Editing a nanobody against a Shinella DUF4926 protein

Target, a DUF4926 domain-containing protein from an unclassified Shinella (possibly one domain of it): MIGQYDYIFRHYGVRPVVGGRVEHTVTGEFGTILKEADTHKHYVHVRFDGCDQPGLCHPMELDFLAPDEIEGASAPSSSGTGGTNDVA

Starting binder, a 119-residue nanobody: QVQLVESGGGLVQAGGSLRLSCAASGSISSISVMGWYRQAPGKQRELVAAITSGGKTKYADSVKGRFTISRDNAKNTVYLQMNSLKPGDTAVYYCNLAPYYGRSYDDYWGQGTQVTVSS

Co-folded model of the target and the binder:
């Protein structure tokens, strides 16, 4: 089976993992890594939370999150008791 | 579209220095990644250094500590200071701009500038 994101691994020293989580360092948006696109092999294919369509992102504009870092991303105000979980 | 104008290449003895510049002009977002790639004869193009609009940098291991990338966001210009040059740095150096346009886009490449390092 051919690996995913070999170009990015070879040239940028990171290997995006399909299903892995990222934060876009410029927009602050969080997303999920998809299989590499058929073109633009130096880009990471990402579906951002709340977006219908995936996009192509330069690997230097992403922070690749470890699984335990995800709780900080899902709770922008982490100092509270969880009172921000009500819906309007 | 975007045009990239590179300068600063040339012939230099090992141990010497060069400074490359690449100015981008045209319709581009202020949010971008700019960088330098190089290609030696018979080899694949490889990343040398890249820098985000926010100043985050990445260097190839072979150039860390010798090369410094910087940028002027107001001019959309990227610079590569190359010190302690080695014959293995001989290549055509290409400027790259990867603009951010939502979630998909094309990037742009310069024409290349030759850097030759003699022993």
């Amino acid at each position: 089976m051919i690996g995913q994101y070999d170009y990015i691994f070879r040239h940028y020293g990171v290997r995006p993992v399909v299903g892995g989580r990222v934060e876009h360092t410029v927009t602050g948006e969080f997303g999920t890594i998809l299989k590499e696109a058929d073109t633009h092999k130096h880009y990471v294919h990402v579906r951002f939370d709340g977006c219908d369509q995936p996009g192509l992102c330069h690997p230097m504009e992403l922070d690749f999150l470890a699984p335990d870092e995800i709780e900080g991303a899902s709770a922008p105000s982490s100092s509270g008791t969880g009172g921000t979980n009500d819906v309007a | 579209q975007v045009q990239l104008v590179e300068s600063g290449g040339g012939l230099v003895q090992a141990g010497g220095s060069l400074r490359l510049s690449c100015a981008a002009s045209g319709s581009i977002s202020s949010i971008s990644v700019m960088g330098w790639y190089r290609q030696a004869p018979g080899k694949q193009r490889e990343l040398v250094a890249a820098i985000t609009s926010g100043g985050k940098t990445k260097y190839a291991d072979s150039v860390k500590g010798r090369f410094t990338i910087s940028r002027d966001n107001a001019k959309n210009t990227v610079y590569l200071q190359m010190n302690s040059l080695k014959p293995g740095d001989t290549a055509v150096y290409y400027c790259n701009l990867a603009p951010y346009y939502g979630r998909s886009y094309d990037d742009y490449w310069g024409q290349g500038t030759q850097v030759t390092v003699s022993s």

The site included the target's helical Y7, H11 and Y12, the stretch from H24 to E29, and much of the region from H40 to E61. The starting binder met it with all three CDR loops and with framework residues Y37 and L47. Numbering is sequential along each chain, with no antibody scheme. Every structure and binding outcome here was computed, and nothing was measured. Each variant was made from the parent, the best design up to that point, and edits always refer to the binder.

Variant 1. G54E/T57I, both in CDR2, scored above the starting design and became the parent. G54 had made no steady contact, whereas E54 packed against target V26, although its negative charge lay near target E61. Position 57 only grazed target M60 as either residue. In CDR3, R103 also gained packing with target E29. Covering the hydrophobic V26 may have outweighed the charge repulsion, but neither edit was tested alone.

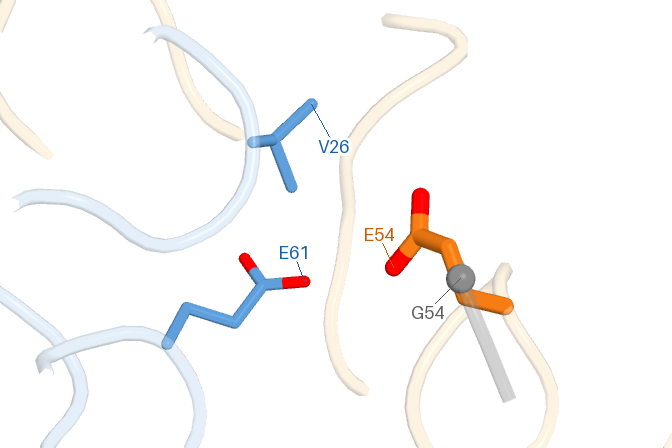
G54E is shown with target V26 and E61, with the old side chain in gray, the new one in orange and target residues in blue. Only one of the repeated predictions is pictured each time, with dashes for its possible hydrogen bonds; the text counts only contacts that most of the models share.

Variant 2. K58S/A98F was less likely to bind, by the model. K58 in CDR2 had lain against target Y12 and M60, and A98 in CDR3 against target Y43. The variant had no reliable pose from which to read new contacts. Serine may have offered too little surface, or phenylalanine may have crowded a space suited to a methyl group.

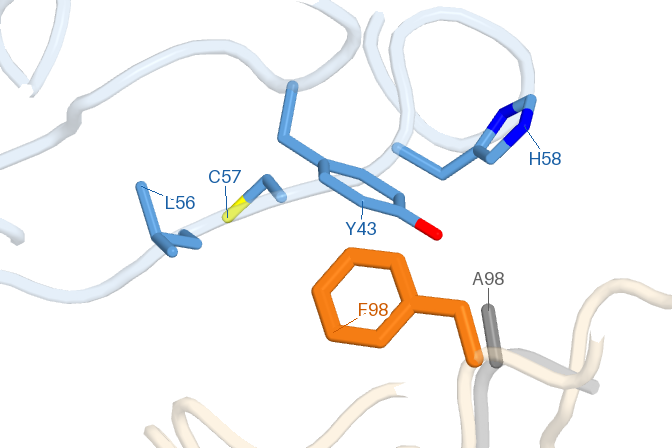
A98F is shown with target Y43, L56, C57 and H58.

Variant 3. P99E/R103Y, both in CDR3, was predicted to bind better and was carried forward. Position 99 had no steady contact before or after. R103 had packed on target E29, F48 and C51 and formed a salt bridge with E29. Y103 gave up the bridge, kept the packing and added target G50, suggesting that an aromatic ring suited this partly hydrophobic patch. Nearby, A98 gained target H58, Y105 moved from target Y43 to L56, and D106 lost a backbone hydrogen bond to Y43. Removing the proline may also have reshaped the loop.

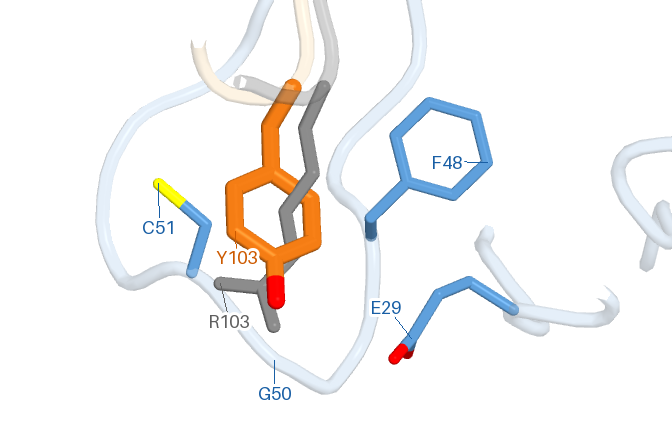
R103Y is shown with target E29, F48, G50 and C51.

Variant 4. I31L/S53V scored far below the parent. I31 in CDR1 had rested on target V26, while S53 in CDR2 had only brushed target E61. The model could not place the variant with confidence. Leucine's different branching might have fitted V26 poorly, or valine might have been unwelcome beside a carboxylate, but the old contacts did not explain so large a drop.

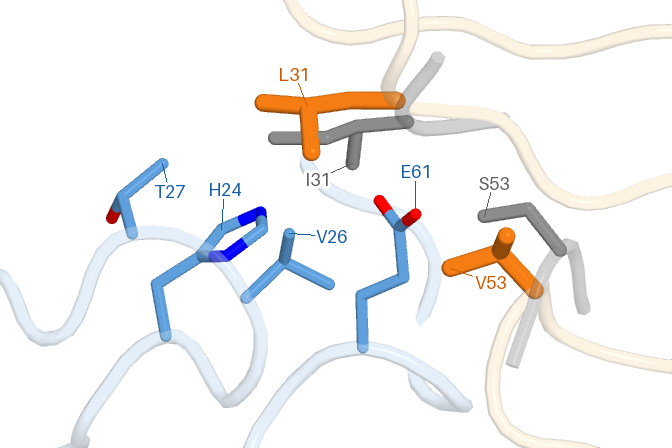
I31L and S53V are shown with target H24, V26, T27 and E61.

Variant 5. With Y103N/S104V, the design was much less likely to bind, by the model. No dependable pose emerged. Asparagine lacked the ring that had covered the target patch around F48 and C51. S104 had packed on target G55 and hydrogen-bonded to the backbone of target L56, and valine has no hydroxyl for such a bond. Either loss could have unsettled CDR3.

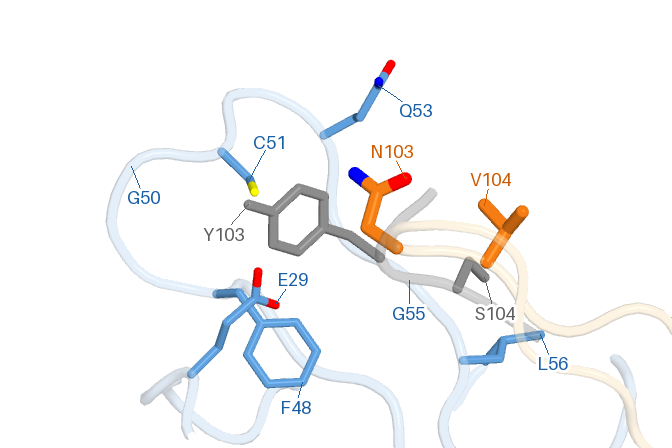
Y103N and S104V are shown with target E29, F48, G50, C51, Q53, G55 and L56.

Variant 6. Y103E/D107N was predicted to bind far worse. Its position on the target was uncertain. In the parent's pose, glutamate at 103 would have brought a negative charge toward target E29. D107 in CDR3 had packed on target H40 and Y43 and hydrogen-bonded to target H42 and Y43. Asparagine keeps that shape but removes the charge and turns an acceptor into a donor, which may have disrupted those bonds.

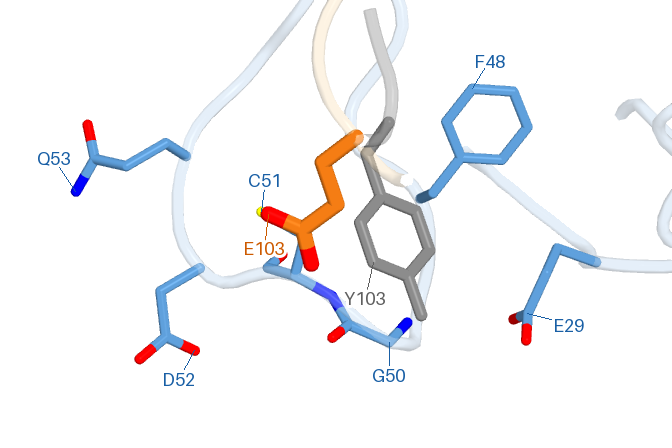
Y103E, laid onto the earlier design's pose, is shown with target E29, F48, G50, C51, D52 and Q53.

Variant 7. S53T/K56R, both in CDR2, scored about level with the parent and was not kept. T53 lost the serine's faint touch on target E61, while R56 made the same hydrogen bond as K56 to the backbone of target M60. Elsewhere, Y105 gained target Y43 and framework W109 lost target H42. Either long, basic side chain apparently served as the donor at 56.

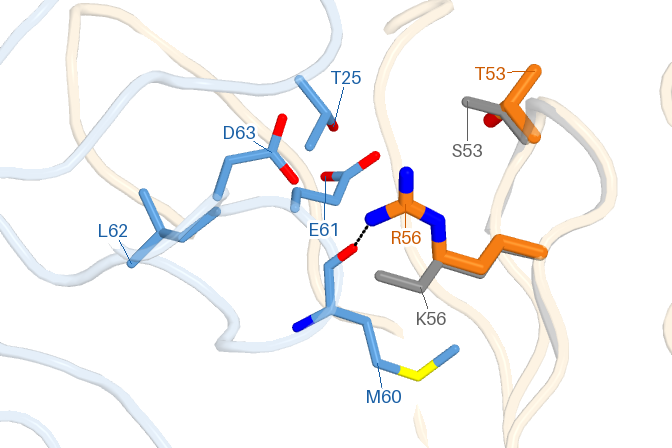
K56R and S53T are shown with target T25, M60, E61, L62 and D63.

Variant 8. I57T/Y103R, which restored two starting residues, scored below the parent. Position 57 still barely reached target M60. R103 recovered its salt bridge with target E29 but lacked the tyrosine's contact with G50. Y105 returned from target L56 to Y43, A98 lost target H58, and framework R45 lost a backbone hydrogen bond to target Y7. The result fitted a preference for tyrosine at 103, although I57T may have contributed.

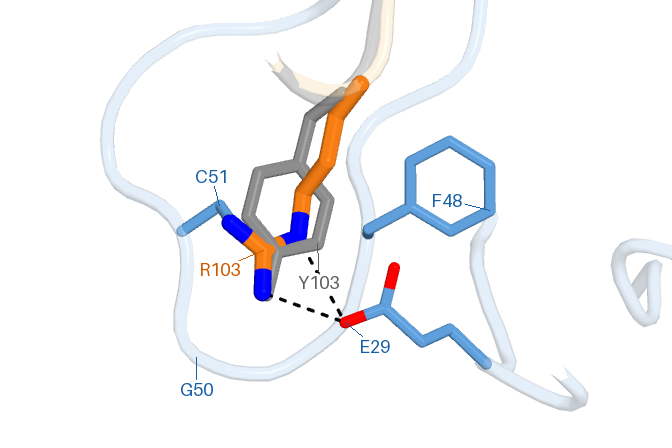
Y103R is shown with target E29, F48, G50 and C51.

Variant 9. The model judged I57R/K58S less likely to bind. R57 remained at the margin of target M60, S58 still touched target Y12 and M60, and Y105 traded target L56 for Y43. These contacts gave no clear cause, though serine probably covered less surface than lysine. Because a pose survived K58S here, A98F became the likelier reason for its loss in variant 2, albeit on a different parent.

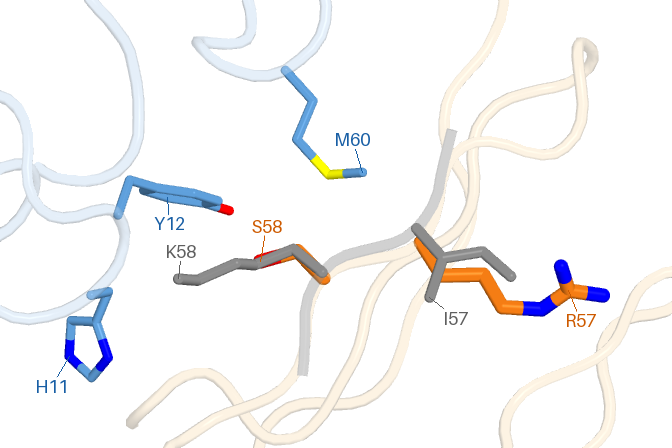
K58S and I57R are shown with target H11, Y12 and M60.

Variant 10. Y100F/Y103D, both in CDR3, fell far below the parent in score. The model found no convincing pose. Y100 had packed on target T27, and phenylalanine removed only its hydroxyl. Aspartate at 103 was the more drastic edit, replacing a ring with a short acid near target E29 and F48. That made it the likelier cause, without clearing Y100F.

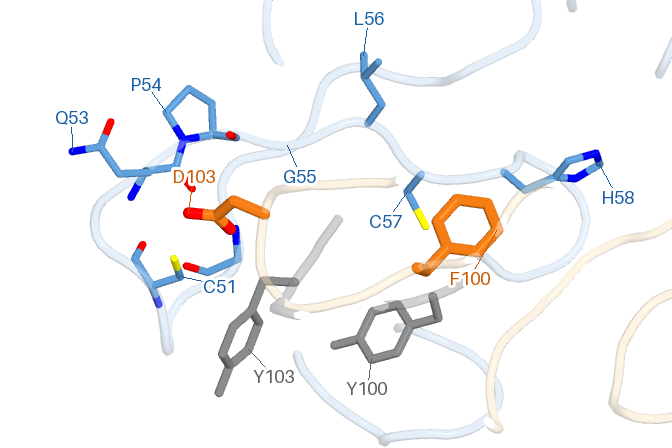
Y103D and Y100F, laid onto the earlier design's pose, are shown with target F48, C51, Q53, P54, G55, L56, C57 and H58.

Variant 11. E54R/D106G was more likely to bind, by the model, and became the parent. R54 kept the packing on target V26, added a hydrogen bond to the backbone of target T25, and removed the like-charge pairing with target E61. Position 106 in CDR3 barely met target Y43 either way. Framework Y37 gained target Y7, while Y105 gained target Y43 and lost packing on L56 and H58. Arginine offered the clearer explanation, though glycine's flexibility may have helped.

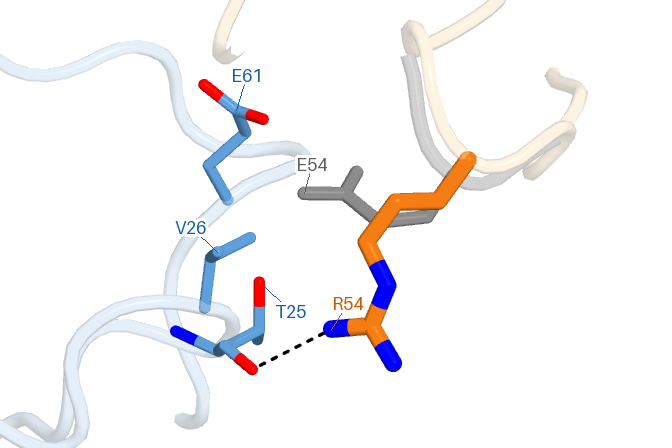
E54R is shown with target T25, V26 and E61.

Variant 12. Y105S/G106D left predicted binding essentially unchanged, so the parent stayed. Y105 had hydrogen-bonded to target H24 and E61 and packed on target Y43, C57 and E61. S105 lost all of this, but kept the backbone-to-backbone bond with target L56 and added a side-chain bond to that backbone. D106 hardly touched target Y43. Y100 shifted from target T27 to H24 and F48, and S32 gained a backbone hydrogen bond to target E61. These adjustments may have made up for the missing ring.

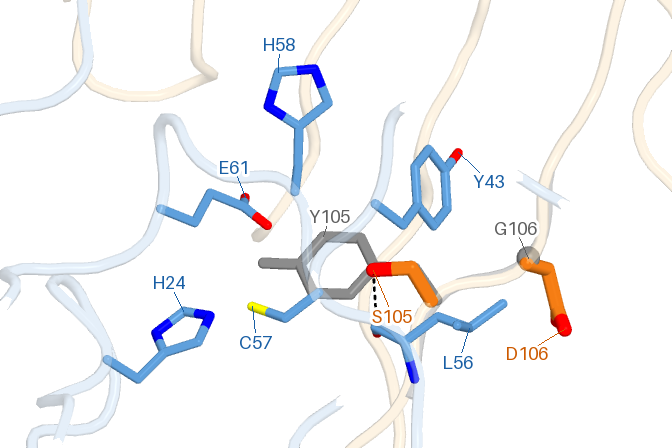
Y105S and G106D are shown with target H24, Y43, L56, C57, H58 and E61.

Variant 13. K58I/D107N was predicted to bind much worse. No trustworthy pose remained. Branched isoleucine may have fitted between target Y12 and M60 less well than flexible lysine, and asparagine again altered the group that had bonded to target H42 and Y43. D107N had now appeared in two large drops with different partners, which pointed toward it without isolating it.

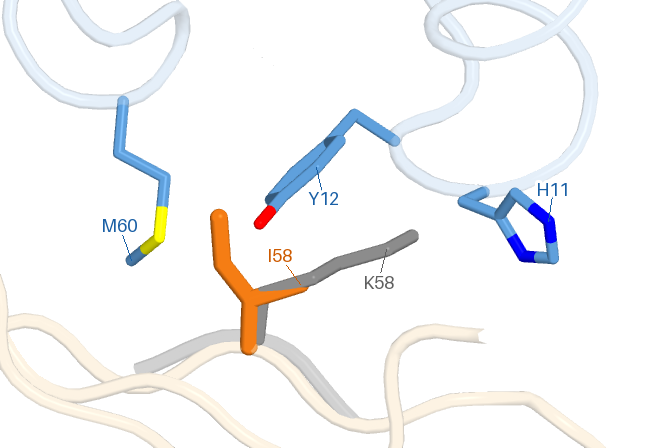
K58I, laid onto the earlier design's pose, is shown with target H11, Y12 and M60.

Variant 14. R54V/Y103R scored below the parent. V54 made no steady contact, losing both the bond to target T25 and the packing on V26, probably for lack of reach. Y103, which in this parent lay on target C51 and Q53, gave way to an arginine that packed on E29, F48 and C51 and formed the E29 salt bridge again. Neither that nor new contacts from T52, Y100 and Y105 to target E61, E29 and H58, respectively, appeared to compensate.

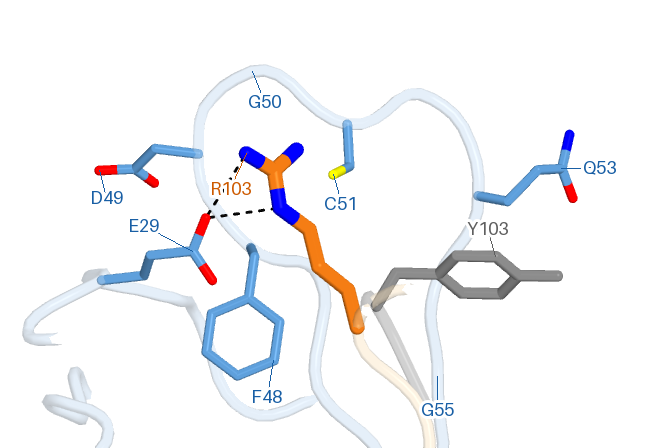
Y103R is shown with target E29, F48, D49, G50, C51, Q53 and G55.

Variant 15. By the model, K58Y/D107I was far less likely to bind. The variant could not be placed reliably. Isoleucine had no way to replace the aspartate's hydrogen bonds to target H42 and Y43, and tyrosine may have been too bulky beside target Y12 and M60. Their separate effects remained unknown.

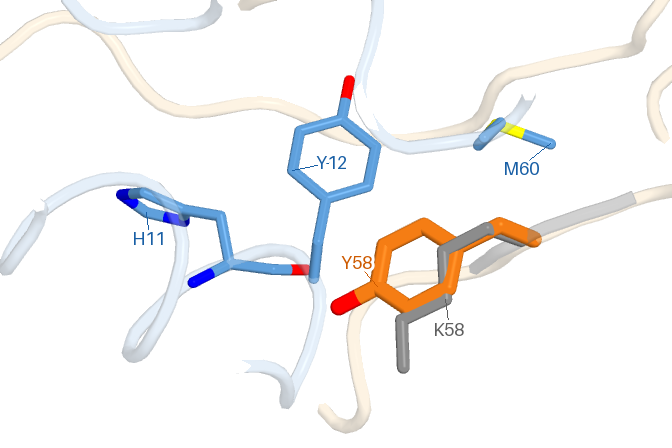
K58Y, laid onto the earlier design's pose, is shown with target H11, Y12 and M60.

Variant 16. S32Y/I57W was predicted to bind worse. Y32 in CDR1 only skimmed target E61, as serine had. W57 exchanged a faint contact with target M60 for packing on target T84, in a glycine- and serine-rich tail that is probably flexible. The larger rings added little on the main site, but the contacts did not explain the decline.

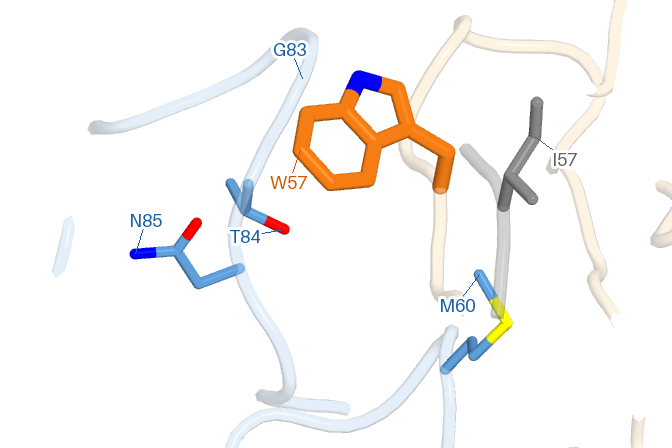
I57W is shown with target M60, G83, T84 and N85.

The best design was variant 11, which carried G54R/T57I/P99E/R103Y/D106G relative to the start. It scored far above the starting design, and its predicted interface was moderately confident.

Final binder: QVQLVESGGGLVQAGGSLRLSCAASGSISSISVMGWYRQAPGKQRELVAAITSRGKIKYADSVKGRFTISRDNAKNTVYLQMNSLKPGDTAVYYCNLAEYYGYSYGDYWGQGTQVTVSS

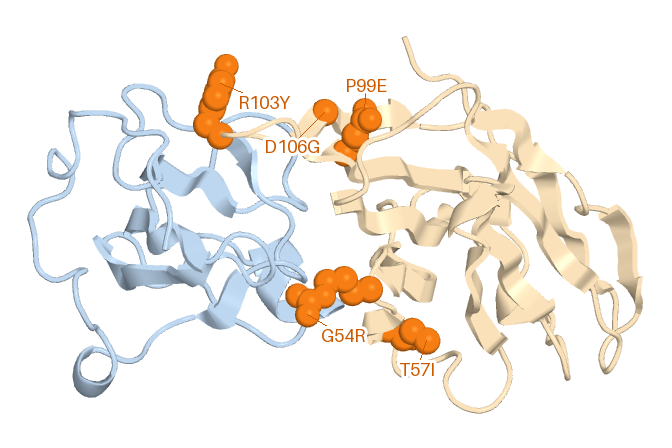
The whole final complex is shown with the target in pale blue, the binder in pale orange and the side chains that differ from the start as orange spheres.

Because all edits came in pairs, the preferences at single positions are inferences. In CDR3, the predictions favored tyrosine at 103 near target C51, aspartate at 107 bonding to target H42 and Y43, a small residue at 98, and serine at 104 bonding to the target's L56 backbone. Position 105 accepted tyrosine or serine, both keeping the backbone pairing with L56. In CDR2, they favored arginine at 54 reaching target T25 and V26, lysine or arginine at 56, and lysine at 58 against target Y12 and M60. Binder I31 on target V26, and framework Y37 and L47 on the target helix, completed the main contacts. The predictions argued against acids or asparagine at 103, replacing D107 or K58, a bulky residue at 98, and large rings at the marginal positions 32 and 57. They also gave no reason to trade the tyrosine at 103 for a salt bridge to target E29.